# Antibody substitutions against a Streptomyces DUF4352 protein

The target was a DUF4352 domain-containing protein from Streptomyces.

Target sequence (residues cited without a prefix): MFGLDDTVTYRNEVAVSLSKFTRGRSSSTAAPENTPYLKFTVRVENGGTSTVDTTALSVNCAYGEDGKEGELVIDSERGLKGSPSTRLLAGRSLAVTWACAVPESEKTVQIEVSPDFETETAIFTGDVK

Starting Fv (heavy chain H: and light chain L:, each numbered sequentially): VH: EVQLVESGGGLVKPGGSLKLSCTASGFNIELSEMSWVRQTPEKRLEWVAFIAQFGSYKYYPDTVKGRFTISRDNAENTLYLQMSSLKSEDTAIYYCARRGFYGFLYWGLGTTLTVSS VL: DIQMTQSPSSLSASLGGRVTITCKASQDISERLAWYQHKPGKGPRLLIHYFSKLEPGIPSRFSGSGSGRDYSFSISNLEPEDVATYYCLQFRGGLSFGAGTKLELK

Predicted structure:
Amino acid sequence: MFGLDDTVTYRNEVAVSLSKFTRGRSSSTAAPENTPYLKFTVRVENGGTSTVDTTALSVNCAYGEDGKEGELVIDSERGLKGSPSTRLLAGRSLAVTWACAVPESEKTVQIEVSPDFETETAIFTGDVK
Amino acid sequence: EVQLVESGGGLVKPGGSLKLSCTASGFNIELSEMSWVRQTPEKRLEWVAFIAQFGSYKYYPDTVKGRFTISRDNAENTLYLQMSSLKSEDTAIYYCARRGFYGFLYWGLGTTLTVSS
Amino acid sequence: DIQMTQSPSSLSASLGGRVTITCKASQDISERLAWYQHKPGKGPRLLIHYFSKLEPGIPSRFSGSGSGRDYSFSISNLEPEDVATYYCLQFRGGLSFGAGTKLELK
């Protein structure tokens, strides 16, 4: 378990950090529509020697004491477009905007991040406003 | 309500091909990590294909790599498994499943593939 | 990749009894483990997520515990509907199932 402001370095030398947590409500054209969400930035730094396929990034959210799943929110009107379709060269970094459905009353979140399918997961946990 | 319904199983000779389908309802397949998992005649569960959220990243175990392809049709909310160069050891019940924070939360009822001479 | 060793491969127990199934991971999986029940003709059913959390609607006679590499699943007060095959799944990195445990009643 890591705090929401920690940087995690994975076994493959990729580093991930989360930032810019904000709340919103998805538009009527979103998936899911009209839904409270938590938005955040996932920063990925490739400290390794191989190219990283950033489309392999896995982010899953849970909230509350019972750990209810927060599904991904896609909303073009809010700029919530999903993972980039680029390769990240060794020594480079990028930032991805991610959003999960989280009720406005829920403050405790857990965010699971893995750079790809085989790399170990890390769980970031903490309270958001 | 979440539901996953697989179809397309059958009897195929070794070396043959078959395409499985899985129609999802109650959630958006495009936004989900999806997998195909098979149960062998020996009752083992084996993961055989993974597709990431948004669908551009796919991953396979070595046992099926190059022979199996996972794909989806977001408009039809349907997941596919294209299988080729089938072997007798591919005989199994094939399930589609949605991966989330807690592993596989939702599973289909399965569709059976039999590969025999 | 993370391998799961599930024990025993089969069990026979009496109604009202208690059974315990174990899964050992090849490396620390930090509680990212789920337990599934599977009956012929149905899809696997999630019983326990995040090593010890019961899914809504699952009876409290099902329980899970463990940490690190070592995890246990127990059923108390066995009922006829508990006849099934049980699997653990790790989701720390990749996806790996235990080999399964077939539960039968005496």

All structures and effects on binding were a prediction model's estimates, presumably reasonable but never measured.

## Trial 1: H:A52K

Lysine replaced H:A52, which only grazed T55. Predicted affinity decreased sharply, and the antibody could not be placed reliably. The long, charged side chain probably lacked room.

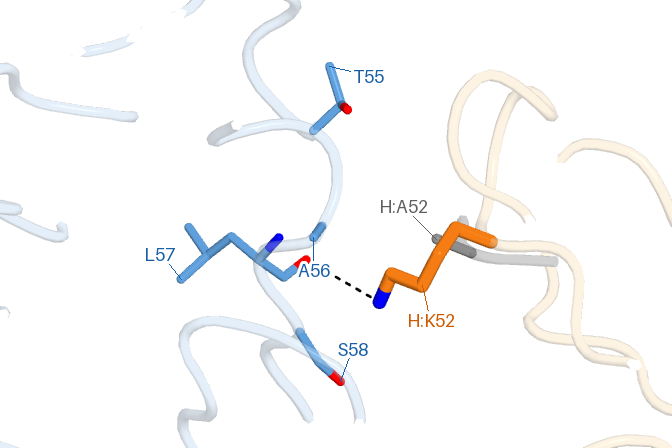
H:A52K near T55 and L57, with the old side chain gray, the new one orange and target residues blue. Dashes in these pictures mark polar contacts in a single prediction; the text counts only contacts that most of the models share.

## Trial 2: H:S56G

H:S56, which rested against T55 in a target helix, became glycine. The variant scored above the start and became the best design so far. H:G56 hydrogen-bonded to T55 through its backbone, perhaps helped by glycine's flexibility.

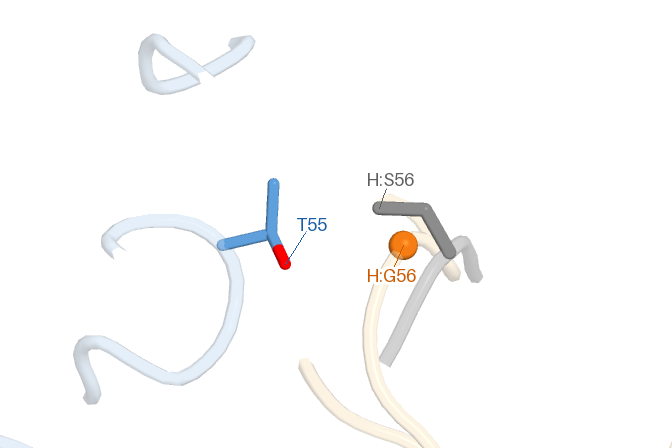
H:S56G beside T55.

## Trial 3: H:L31T and H:R99F

H:L31 touched L72 and I74, while H:R99 formed a salt bridge with E112. The variant was expected to be a much weaker binder. No reliable pose emerged. Leaving E112 without its positive partner was a plausible cause, though neither substitution was isolated.

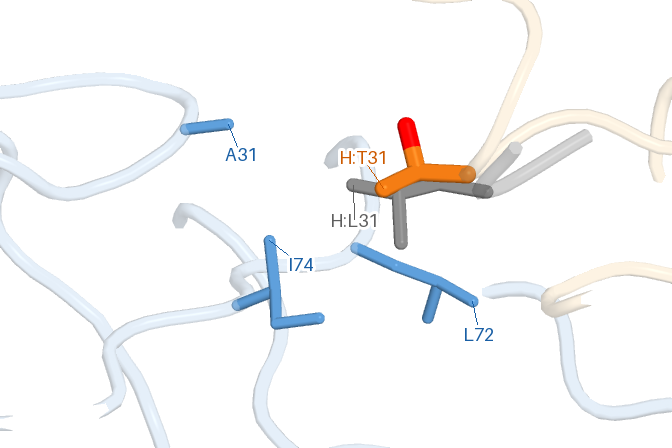
H:L31T laid onto the earlier pose, near L72 and I74.

## Trial 4: H:F54R and H:Y57F

H:F54 lay against L72, I74, G82, S83 and W98, and H:Y57 against T55 and A56. This pair scored far below the best design so far. Arginine traded its predecessor's packing for a hydrogen bond to the K81 backbone, probably a poor exchange on a largely hydrophobic patch. H:F57 touched A56 and F117.

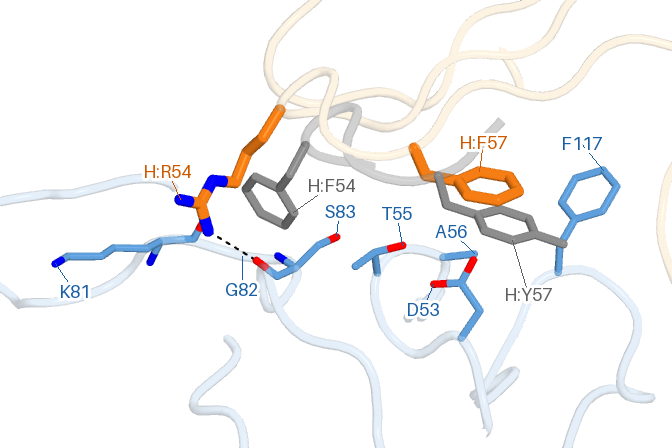
H:F54R and H:Y57F with T55, A56, K81 and F117.

## Trial 5: H:F54G and L:G94S

H:F54 covered the W98 patch, and L:G94 shared a backbone hydrogen bond with F117. A large decrease in predicted affinity followed. H:G54 made no lasting contact, L:S94 touched F117 without that bond, and H:Y59 lost E118. Both substitutions may have contributed.

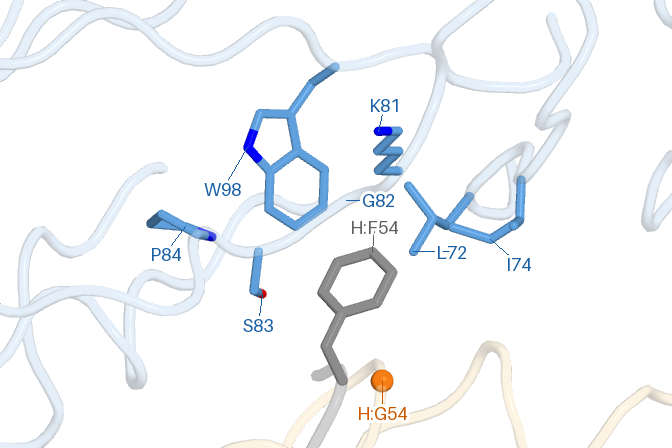
H:F54G with L72, I74 and W98.

## Trial 6: H:R99L and L:R32I

Hydrophobic residues replaced H:R99, paired with E112, and L:R32, hydrogen-bonded to the T121 backbone. Predicted affinity fell steeply, leaving no trustworthy pose. Neither new side chain could make those polar interactions, a likely reason for the drop.

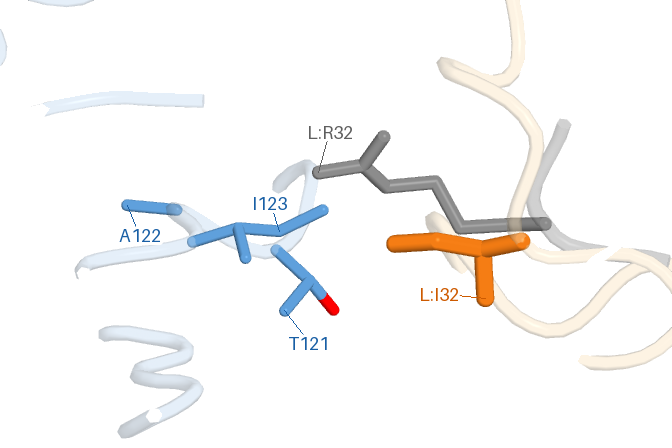
L:R32I near T121 and I123.

## Trial 7: H:Y57R and L:G93D

H:Y57 leaned on T55 and A56, while L:G93 skimmed the loop from F117 to E120. The result scored far below the best design so far. H:R57 kept only A56, and L:D93 hydrogen-bonded to the E120 backbone, but bonds to T55, E118 and E112 disappeared elsewhere. Losing the ring and adding an acid beside glutamates may both have hurt.

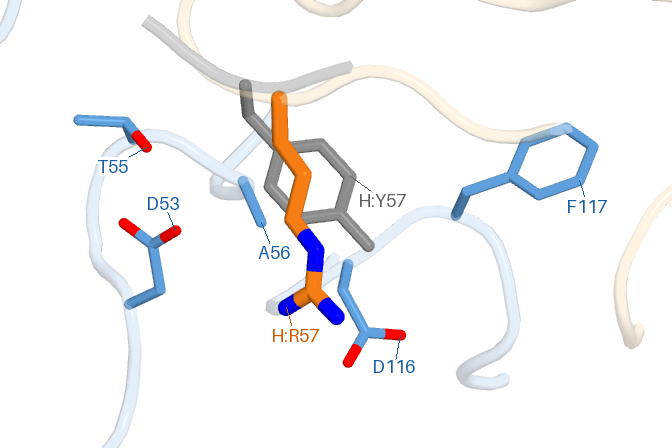
H:Y57R near T55, A56 and F117.

## Trial 8: H:N28M and H:F54Y

H:N28 hardly reached A31, and H:F54 sat on the hydrophobic patch. Predicted affinity decreased. Methionine packed against A31, while tyrosine kept G82, S83 and W98 but lost L72 and I74. Even an added hydroxyl seemed to suit the patch poorly, although it was not tested alone.

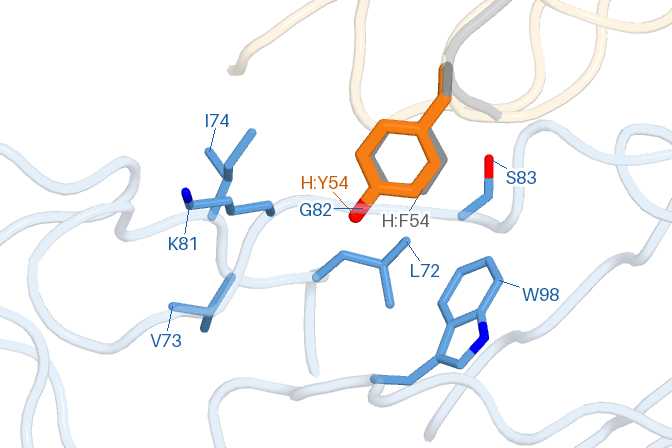
H:F54Y with L72, I74 and W98.

## Trial 9: H:L31T and L:R92Y

H:L31 contacted L72 and I74; L:R92 lay against E120 and shared a backbone hydrogen bond with T121. This variant was expected to be a stronger binder, and both substitutions were kept. Both new residues retained their packing partners, and H:E30 reached I74, but the contacts did not clearly explain the gain. Tolerance of H:T31 pointed to H:R99F as the likelier problem in trial 3.

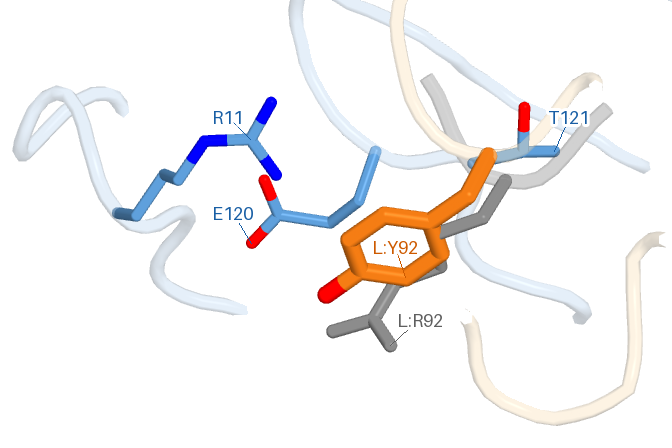
L:R92Y with R11, E120 and T121.

## Trial 10: H:G56S and L:Y92G

H:G56, bonded to T55, reverted to serine, and L:Y92 lost the ring that rested on E120. The pair scored below the best design so far. The new residues hydrogen-bonded to the T55 and E120 backbones, respectively, but H:E33 lost its bond to S58 and H:Y59 lost E118. Given trial 2, serine probably bore some of the cost.

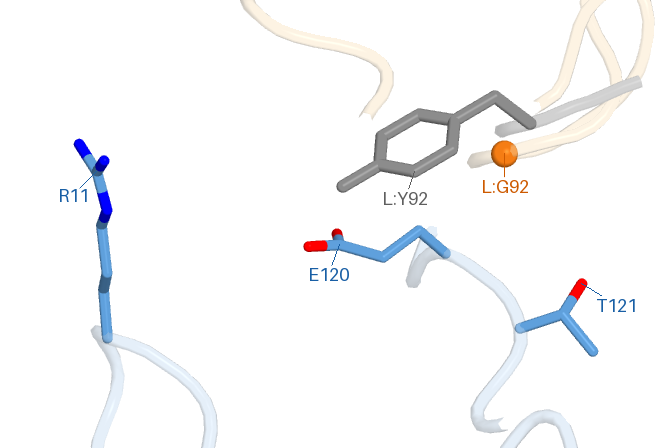
L:Y92G with R11, E120 and T121.

## Trial 11: H:R98D and H:F101V

In CDR-H3, H:R98 formed a salt bridge with E69, and H:F101 spanned strand residues N60, C61, A62, Q110 and E112. A much weaker binder was expected, and its placement was uncertain. Aspartate could have repelled E69, and valine was probably too small to cover the strands.

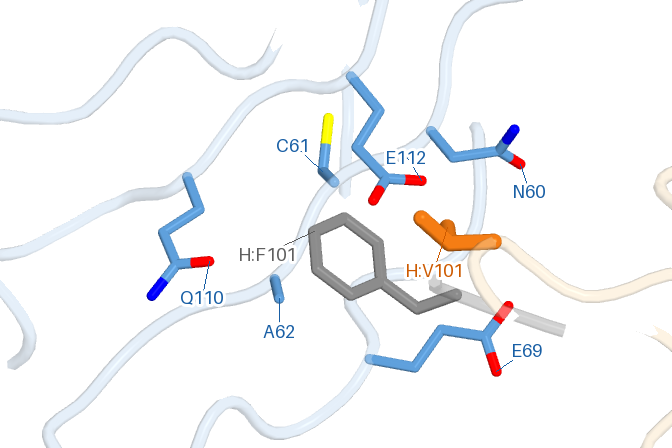
H:F101V laid onto the earlier pose, near N60, A62 and E112.

## Trial 12: H:Y102L and L:E31G

H:Y102 hydrogen-bonded to Q110 and, through its backbone, to E112; L:E31 had no consistent partner. Predicted affinity was about unchanged, and neither substitution was kept. Leucine preserved the backbone bond and touched I123, while L:G31 stayed unengaged, suggesting that neither original side chain was essential.

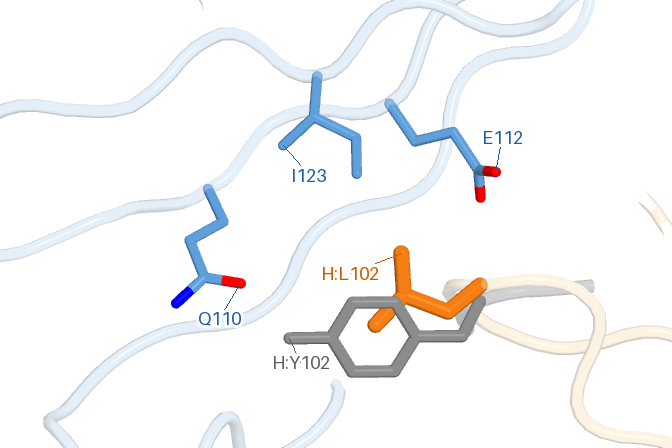
H:Y102L with Q110, E112 and I123.

## Trial 13: H:Q53N and L:G94R

H:Q53 touched L72 and hydrogen-bonded to N60 and the V59 backbone, while L:G94 bonded to the F117 backbone. Predicted affinity decreased. Asparagine, one carbon shorter, apparently could not reach glutamine's partners well. L:R94 packed against F117 and formed a salt bridge with E118, but gave up the backbone bond.

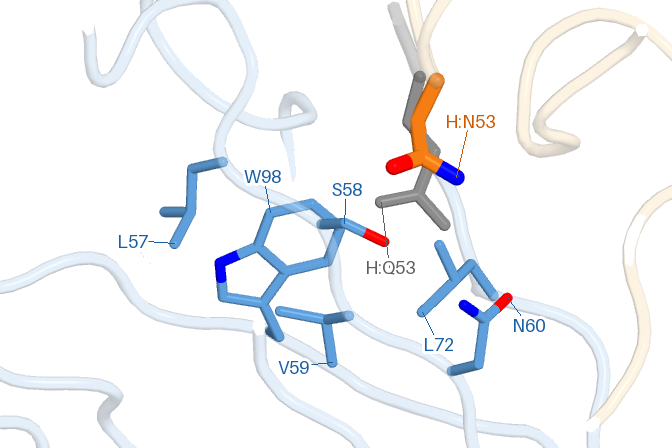
H:Q53N near V59, N60 and L72.

## Trial 14: H:L105R and L:L95Y

H:L105 had no stable target contact, and L:L95 touched F117. Predicted affinity increased, and both substitutions were carried forward. H:R105 formed a salt bridge with E69, L:Y95 stayed on F117, and H:F101 and H:Y102 gained hydrogen bonds to E69 and G67, respectively. Charge pairing, aromatic packing or both could have been responsible.

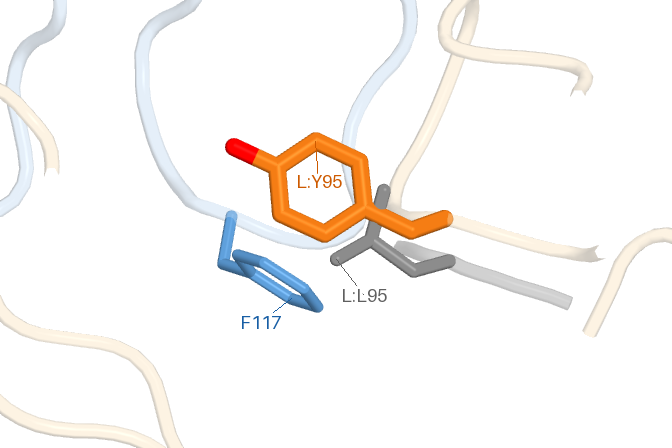
L:L95Y beside F117.

## Trial 15: H:A52K

H:A52, still scarcely touching T55, again became lysine. The variant scored far below the best design so far. Lysine reached the L57 backbone, but H:Q53 lost its hydrogen bonds and H:F54 lost W98. The added bulk apparently displaced its CDR-H2 neighbors, consistent with trial 1.

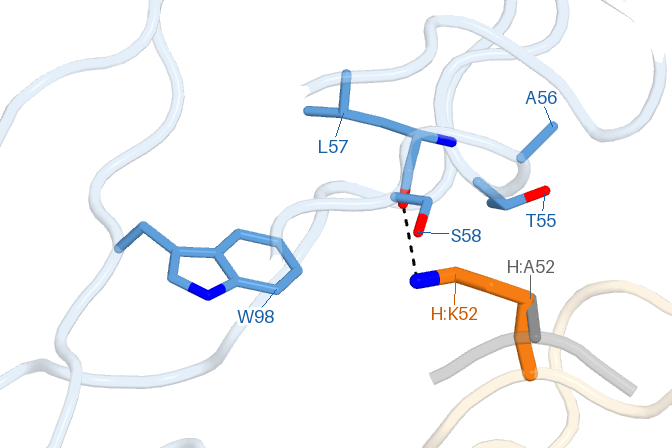
H:A52K with T55, L57 and W98.

## Trial 16: H:Q53F and L:G93V

H:Q53 bonded to V59 and N60, and L:G93 lightly brushed the F117 loop. The design was expected to be a weaker binder. H:F53 packed against S58, L72 and W98, and L:V93 against E118, T119 and E120. The added packing seemingly could not offset losing glutamine's hydrogen bonds and the H:R99 salt bridge.

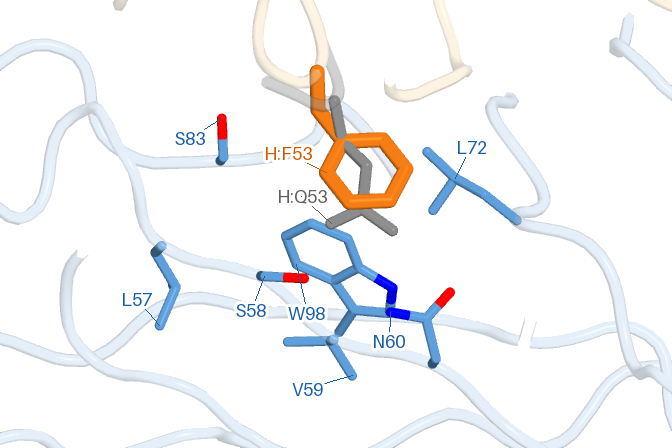
H:Q53F with S58, N60, L72 and W98.

## Trial 17: H:A52K and H:Q53F

Larger residues replaced H:A52, next to T55, and H:Q53, the partner of V59 and N60. Predicted affinity dropped greatly. Lysine bonded to the T55 and L57 backbones and phenylalanine touched L72, G82 and W98, but H:E33 lost its bond to N60. Crowding probably disrupted the polar contacts again.

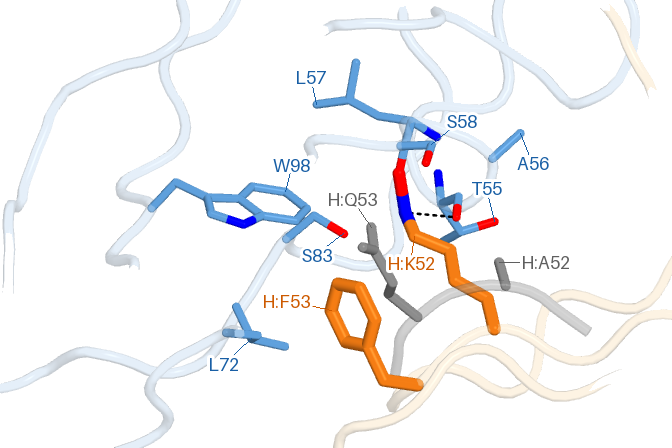
H:A52K and H:Q53F with T55, L57, L72 and W98.

## The best design

The design from trial 14 was best overall, carrying H:L31T, H:S56G, H:L105R, L:R92Y and L:L95Y. It was expected to be a much stronger binder than the start, and its interface was modelled with confidence.

Final sequence: VH: EVQLVESGGGLVKPGGSLKLSCTASGFNIETSEMSWVRQTPEKRLEWVAFIAQFGGYKYYPDTVKGRFTISRDNAENTLYLQMSSLKSEDTAIYYCARRGFYGFRYWGLGTTLTVSS VL: DIQMTQSPSSLSASLGGRVTITCKASQDISERLAWYQHKPGKGPRLLIHYFSKLEPGIPSRFSGSGSGRDYSFSISNLEPEDVATYYCLQFYGGYSFGAGTKLELK

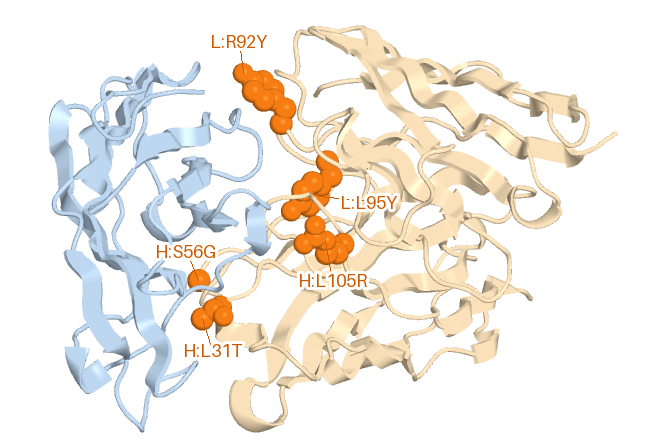
The final complex, with the target pale blue, the binder pale orange and side chains that differ from the start as orange spheres.

## What the predictions favored

The predictions favored aromatic cover at three sites: H:F54 on the L72, I74 and W98 patch, H:F101 across the strands, and H:W47, H:F50, H:Y59 and L:Y95 around F117. Acidic strand residues were best met by arginines, H:R99 at E112 and H:R105 at E69. The strand from S58 to N60 suited polar partners with enough reach, H:E33 and H:Q53. Small residues were preferred at close approaches: alanine at H:52, and glycines making backbone hydrogen bonds at H:56 and L:94.

Only the preferences at H:52 and H:56 came from isolated substitutions. With that caution, the predictions argued against lysine at H:52, replacing H:F54, shrinking H:F101, shortening H:Q53 or making it nonpolar, removing the charge of H:R98 or H:R99, and adding side chains at L:G93 or L:G94.